# Single and paired substitutions in a minibinder for a Glycomyces dehydratase

The starting design is a 68-residue minibinder with two helices, and the modelling cannot say with confidence how it sits on its target, a putative pterin-4-alpha-carbinolamine dehydratase from Glycomyces.

Target sequence: MSDQPLTEAEIELALSELPGWSHVDDRLERTWSFGGHLQALAAATAIGLLNEQRNHHSDLAVNYDKLTVATTTHSAGHKVSAKDIDLATAVSLLLD

Starting binder sequence: QPPESFSPKQKKIHRLAEKTILTESAKAAARLGKMSSGAKGAAYARREAIKYLKMGARLDRMIANADQ

Modelled complex:
């Protein structure tokens, strides 16, 4: 998996297949709403396990029934790379 | 942290559920870190992730029905 930053065009193309995700402040970001706090917490822990297995991590914020997932690649100069697209895809497959 | 609107019974169940999720996920993460990379680790991580998603939904329903 490449640590090279993606171009704006590459990110835009990838986002066309990732509904709900946006490119904000050099990060890919999406927020999910759940039926309650424990569902949001459980989703955050589930994503944490996937991130650990992928050796690529994201910021996870739980606000009661909402989970925000944000990802960027520090080795790419804090820019979005293919690793972030792959993580966003895996998270969407798990939560959608 | 359980919502303030929860009954005492709902709050107690919520705190126990929160502890269980966090404790069990920490154990799963430790086991995953000891596994070789590859298909077995990926399958384990996916199975555990799905388990926690289902557990969270079930526990929220249990809390919603605690005073039934």
């Amino acid at each position: 998996m490449s640590d090279q930053p993606l171009t704006e065009a590459e990110i835009e193309l990838a986002l066309s297949e990732l509904p709900g995700w946006s490119h904000v402040d050099d990060r890919l970001e999406r927020t999910w709403s759940f039926g309650g706090h424990l569902q949001a917490l459980a989703a955050a822990t589930a994503i944490g396990l996937l991130n650990e297995q992928r050796n690529h991590h994201s910021d996870l914020a739980v606000n009661y029934d909402k989970l925000t997932v944000a990802t960027t690649t520090h080795s790419a100069g804090h820019k979005v790379s293919a690793k972030d697209i792959d993580l966003a895809t895996a998270v969407s497959l798990l939560l959608d | 942290q359980p919502p303030e609107s929860f009954s005492p019974k709902q709050k107690k169940i919520h705190r126990l559920a929160e502890k269980t999720i966090l404790t069990e996920s920490a154990k799963a993460a430790a086991r995953l870190g000891k596994m070789s990379s590859g298909a077995k680790g990926a399958a384990y991580a996916r199975r555990e992730a799905i388990k926690y998603l289902k557990m969270g939904a079930r526990l929220d329903r249990m809390i919603a029905n605690a005073d039934q």

All structures and binding changes here are computed, and none is confirmed by measurement. Each step alters the reference, meaning the best binder so far, and is compared with it.

## Step 1: E48D

Does E48D tend to improve or spoil predicted binding?

Result: It tends to spoil it. Binder Glu48, in the second helix, keeps its charge but loses a methylene group. Neither version has a reliable placement on the target, so contacts cannot explain the loss. The starting design remains the reference.

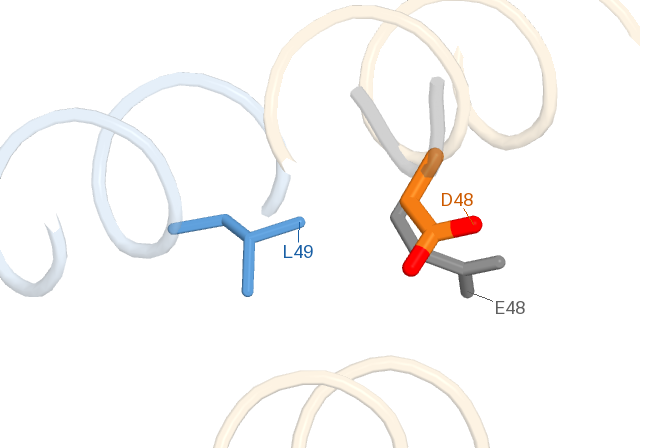
E48D beside target Leu49, with the old side chain in gray, the new one in orange and the target in blue. The close-ups each come from a single predicted structure, whose polar contacts are dashed; only those that persist from model to model count as bonds in the text.

## Step 2: P3V and A17Y

How do P3V and A17Y together rate for predicted binding?

Result: Harmful, most likely. The binder trades a rigid loop proline for valine and a small first-helix alanine for bulky tyrosine. Its position stays uncertain, and neither substitution can be blamed alone. Both are dropped.

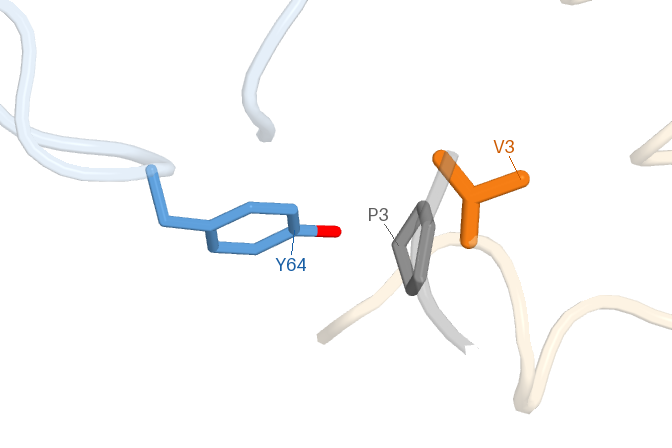
P3V, shown with target Tyr64.

## Step 3: D60L

Would you expect D60L to destabilise the complex?

Result: Yes, the modelled complex is likely destabilised. Leucine replaces the carboxylate of binder Asp60, in the second helix, with hydrocarbon. A polar group may matter here, though neither design docks clearly enough to show why. Aspartate stays.

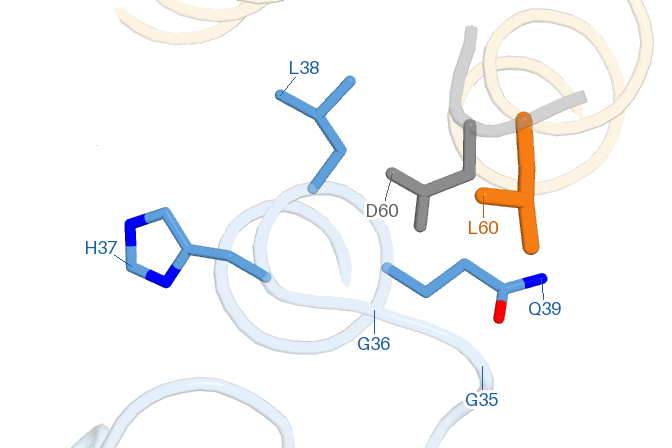
D60L, shown with the target stretch from Gly35 to Gln39.

## Step 4: D60E

Is the D60E variant predicted to bind less or more avidly than the reference?

Result: About equally avidly. This variant does take up a defined position, with binder Glu60 against target Gly36, Leu38 and Gln39, hydrogen bonding to the backbone of His37, Leu38 and Gln39. A carboxylate can accept bonds from backbone NH groups, which may be why glutamate is tolerated where leucine is not. The reference is unchanged.

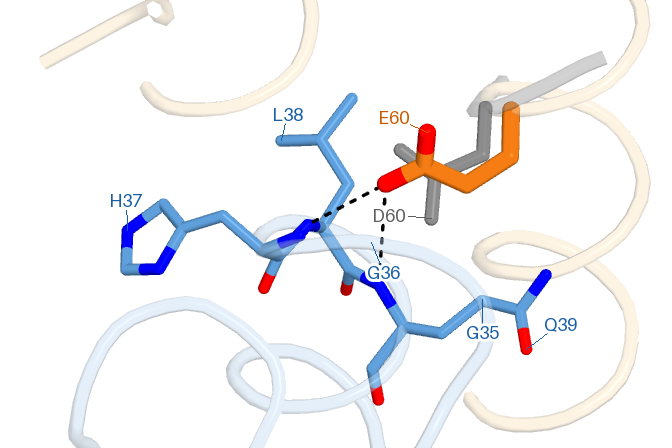
D60E, shown with the target stretch from Gly35 to Gln39.

## Step 5: G33R

Is predicted binding diminished in the G33R variant?

Result: No, it is enhanced. Unlike the starting design, this variant sits in a well-defined way, and Arg33 in the binder's first helix forms a salt bridge with target Glu52. That charge pair, which glycine cannot offer, plausibly helps anchor the helix. G33R is carried forward.

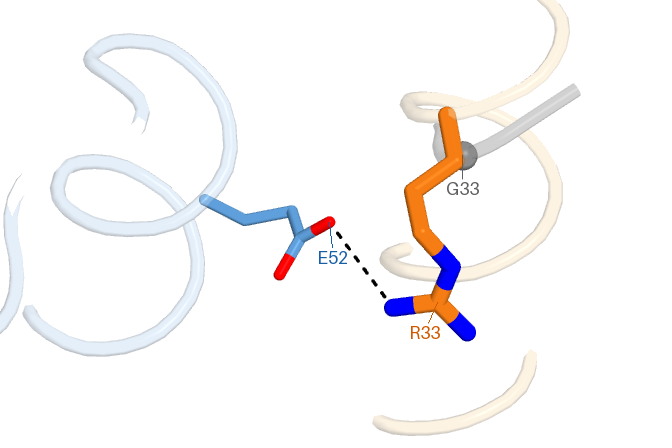
G33R, shown with target Glu52.

## Step 6: I21S

Does I21S tend to help or spoil modelled binding?

Result: It tends to spoil it badly. Binder Ile21, in the first helix, rests against target Thr45. With serine, the binder no longer has a dependable placement, suggesting that a small polar side chain cannot replace this hydrophobic packing. Isoleucine stays.

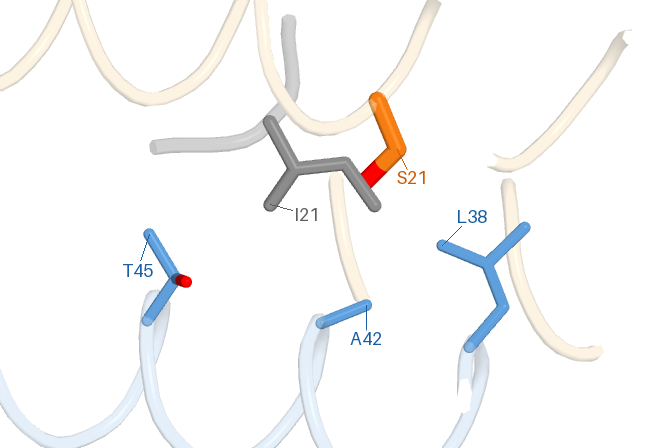
I21S, shown with target Leu38, Ala42 and Thr45.

## Step 7: A29L

How does A29L rate as a change to computed binding?

Result: Neutral, most likely. Binder Ala29, in the first helix, only grazes target Leu49 and Glu52, whereas leucine lies firmly against both. The fuller contact brings no evident benefit, and the substitution is not kept.

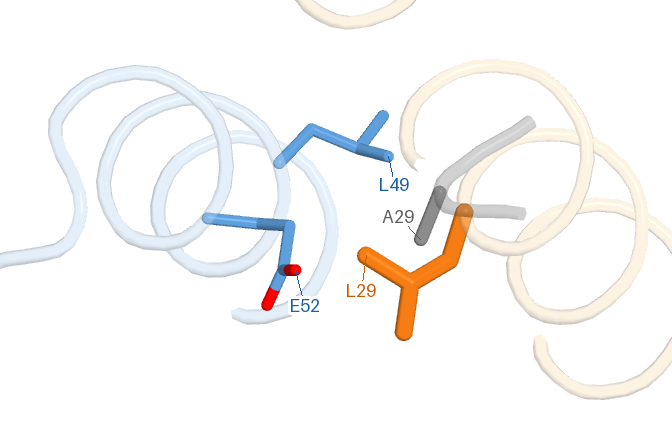
A29L, shown with target Leu49 and Glu52.

## Step 8: G56Y

Should we expect G56Y to destabilise the complex?

Result: Yes, the predicted loss is large. Binder Gly56, in the second helix, lightly meets target Leu38, Gln39 and Ala42. Tyrosine leaves the docking unresolved, probably because its ring cannot fit where the helices approach so closely. Glycine stays.

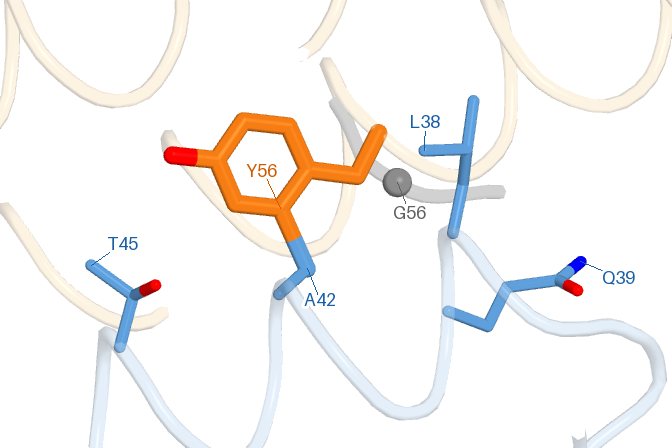
G56Y, shown with target Leu38, Gln39, Ala42 and Thr45.

## Step 9: P3I

Does the modelled P3I variant bind less or more avidly than the reference?

Result: About equally avidly. Pro3, in the binder's opening loop, leans on target Tyr64. Isoleucine keeps that contact and also reaches target His37, but the addition seems to count for little. Proline is retained.

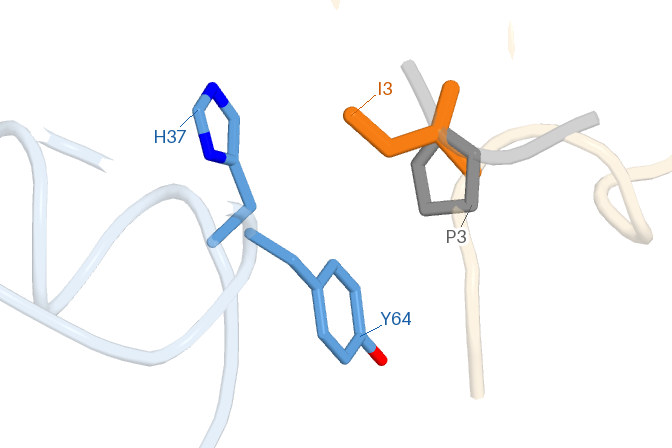
P3I, shown with target His37 and Tyr64.

## Step 10: Q1M and E18K

Is predicted binding diminished when Q1M and E18K come together?

Result: Yes, greatly. In the reference, the binder's terminal Gln1 brushes target His37, and its first-helix Glu18 rests on target Leu41. The variant cannot be placed reliably. Reversing a charge at the interface is a plausible cause, but neither substitution is tested alone. Both are dropped.

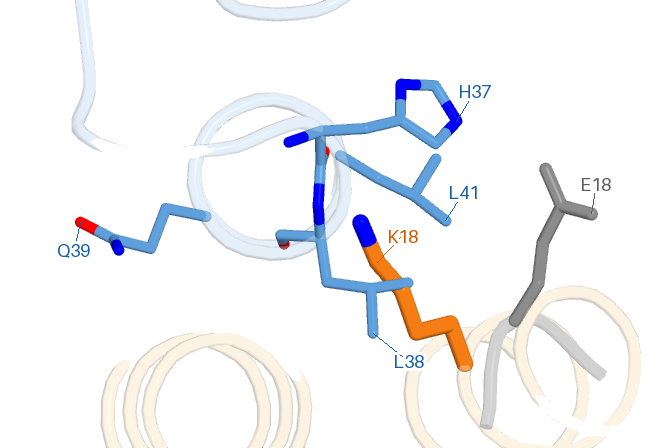
E18K with target His37, Leu38, Gln39 and Leu41, the variant overlaid on the reference's pose.

## Step 11: A49E

Does A49E tend to improve or spoil computed binding?

Result: It tends to spoil it severely. Binder Ala49, in the second helix, nestles against target Ala46 and Leu94. Glutamate would probably force both bulk and charge into this nonpolar spot, and the variant has no clear binding position. Alanine stays.

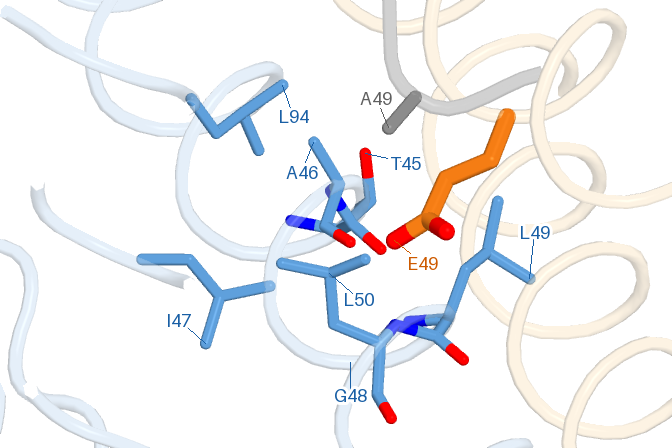
A49E with target Thr45 through Leu50 and Leu94, the variant overlaid on the reference's pose.

## Step 12: Y52L

How would you rate Y52L for predicted binding?

Result: Highly beneficial, most likely. Binder Tyr52, in the second helix, contacts target Leu49, while leucine engages Thr45 and Ala46 as well. Elsewhere, binder Glu18 gains a hydrogen bond to target His37 and contact with Leu38, and binder Ile21 reaches target Ala42. Binder Asp60 loses its bond to the backbone of target Leu38.

The smaller, branched side chain may let both helices settle more snugly against the target. Y52L joins G33R in the reference.

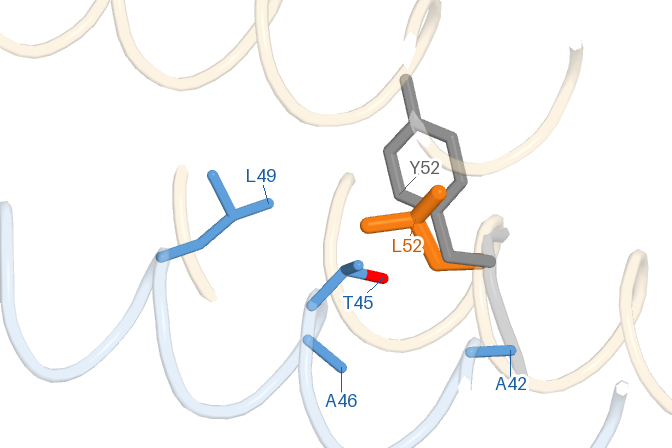
Y52L, shown with target Ala42, Thr45, Ala46 and Leu49.

## Step 13: R46N

Would you expect R46N to make the complex less stable?

Result: No, predicted stability stays about the same. Binder Arg46, in the second helix, skims target Leu93 and Leu94, and asparagine instead skims Leu50. Binder Glu18 also loses its packing against target Leu38. These contacts appear marginal, and the reference stands.

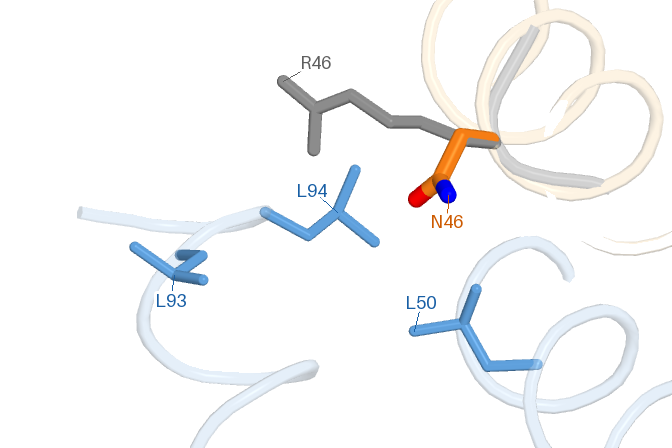
R46N, shown with target Leu50, Leu93 and Leu94.

## Step 14: G41V and L53Y

With G41V and L53Y, is the design predicted to bind less or more avidly?

Result: Less avidly. Both sit in the binder's second helix. Val41, like glycine, scarcely reaches target Gln53. Binder Leu53 fits against target Ala43, Ala46, Leu94 and Leu95; tyrosine gives up Ala46 but adds Phe34, Gln39 and a hydrogen bond to the Leu95 backbone.

Binder Ala49 gains target Leu50, while binder Asp60 regains its backbone bond to target Leu38 but loses packing and a hydrogen bond with Gln39. The ring may disturb that neighbourhood, although valine, a poor helix former, could also contribute. Neither is kept.

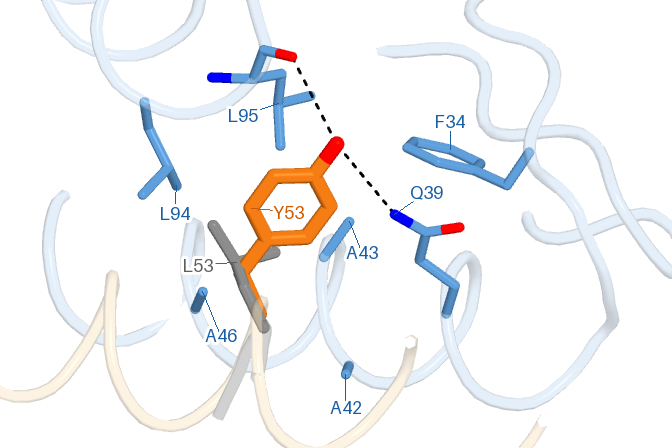
L53Y, shown with target Phe34, Gln39, Ala42, Ala43, Ala46, Leu94 and Leu95.

## Step 15: I50F

Is modelled binding diminished in the I50F variant?

Result: No, it is essentially unchanged. Binder Ile50, in the second helix, makes glancing contact with target Leu94. Phenylalanine covers that leucine more fully without an apparent advantage, so isoleucine stays.

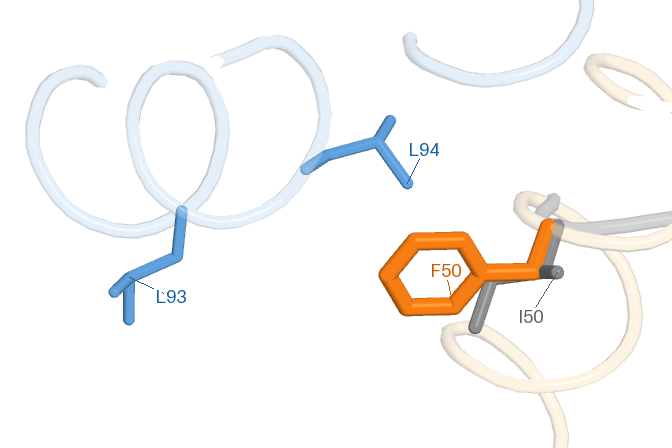
I50F, shown with target Leu93 and Leu94.

## Step 16: G38K

Does G38K tend to improve or spoil predicted binding?

Result: It seems to do neither. Position 38, in the loop between the binder's helices, only just reaches target Gln53 with either residue. The lysine probably remains mostly in solvent, and it is not carried forward.

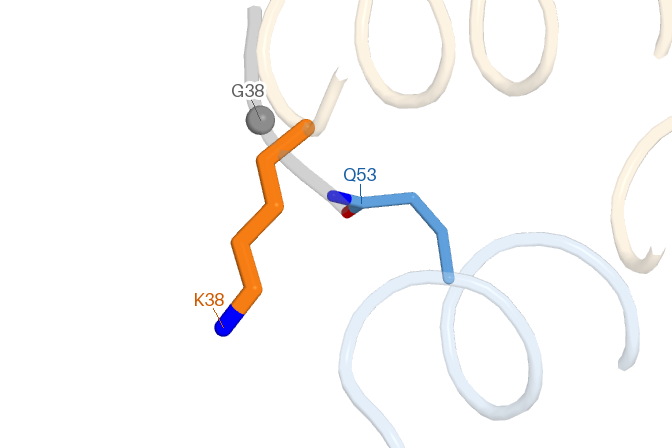
G38K, shown with target Gln53.

## Step 17: G41K and A57K

How does the pair G41K and A57K rate for computed binding?

Result: Beneficial, most likely. In the binder's second helix, Lys41 lies against target Gln53, which glycine hardly reaches, while Lys57 keeps alanine's contact with target Gln39. Binder Asp60 recovers its backbone bond to target Leu38, though binder Glu18 and Leu32 lose packing with target Leu38 and Gln53, respectively.

Lysine's long chain and polar tip may suit these glutamines, and replacing glycine may steady the helix. Their effects cannot be separated, and both substitutions enter the reference.

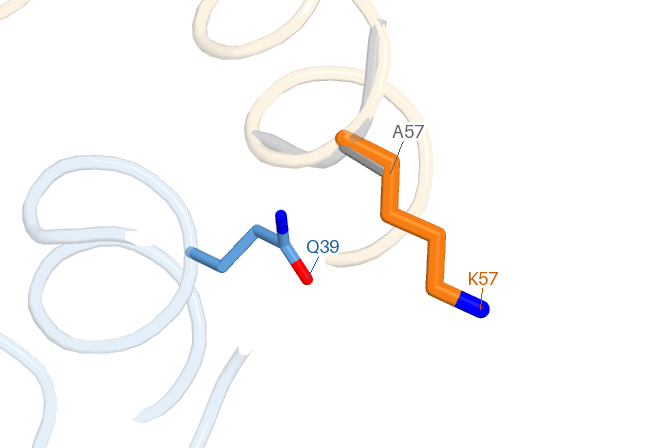
A57K, shown with target Gln39.

## Step 18: H14F

Would you expect H14F to destabilise the complex?

Result: No, modelled stability likely stays the same. Binder His14, in the first helix, sits against target His37 and Leu38, as does phenylalanine, so either ring seems adequate. Binder Glu18 loses its hydrogen bond to target His37 at no evident net cost. Histidine stays.

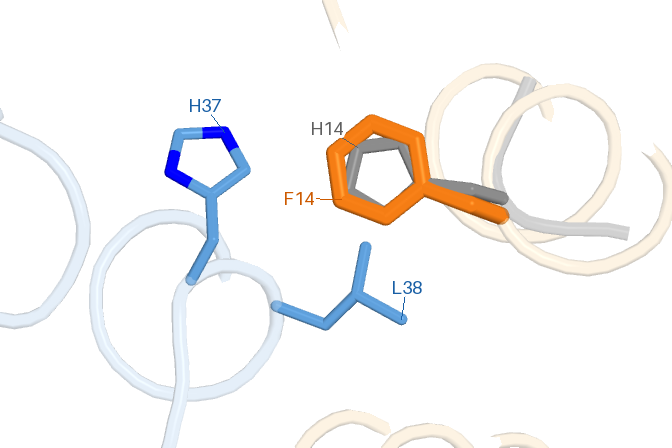
H14F, shown with target His37 and Leu38.

## The final design: G33R, G41K, Y52L and A57K

The best design in the series carries these four substitutions and is predicted to bind far better than the start, with a confidently modelled interface.

Final binder sequence: QPPESFSPKQKKIHRLAEKTILTESAKAAARLRKMSSGAKKAAYARREAIKLLKMGKRLDRMIANADQ

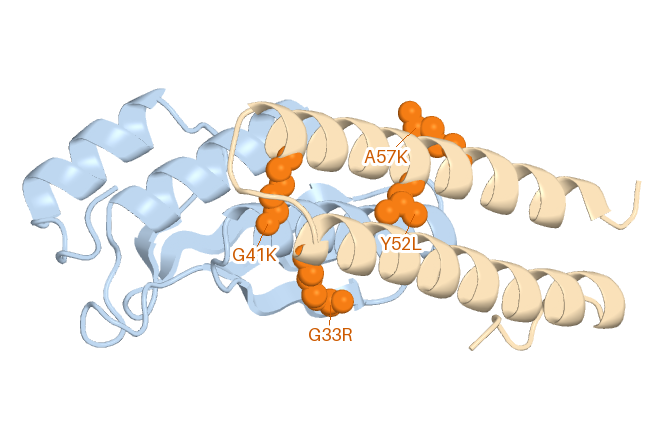
The whole final complex, with the target in pale blue, the binder in pale orange and side chains that differ from the start as orange spheres.

## What this target wants from a binder

The predictions favor a closely fitted hydrophobic face along the target helix from Leu38 to Leu49, extending to Leu94 and Leu95. Binder Ile21, Ala49, Leu52 and Leu53 form its centre. The preferred sizes are specific: isoleucine over serine at 21, leucine over tyrosine at 52, and small residues at 49 and 56.

Around that centre, they favor polar partners. Binder Arg33 pairs with target Glu52, and an acidic side chain at binder position 60 meets the target backbone around Leu38 and Gln39. Binder Lys41 and Lys57, supported only as a pair, lie against target Gln53 and Gln39.

The predictions argue against tyrosine at binder position 56, glutamate at 49, leucine at 60 and, for reasons the contacts leave open, aspartate at 48. Lysine at 18 and tyrosine at 17 or 53 are suspect, though each appears only alongside another substitution. Extra hydrophobic contact at 3, 29 or 50 brings no predicted gain, so a good fit at the centre appears to matter more than added bulk around it.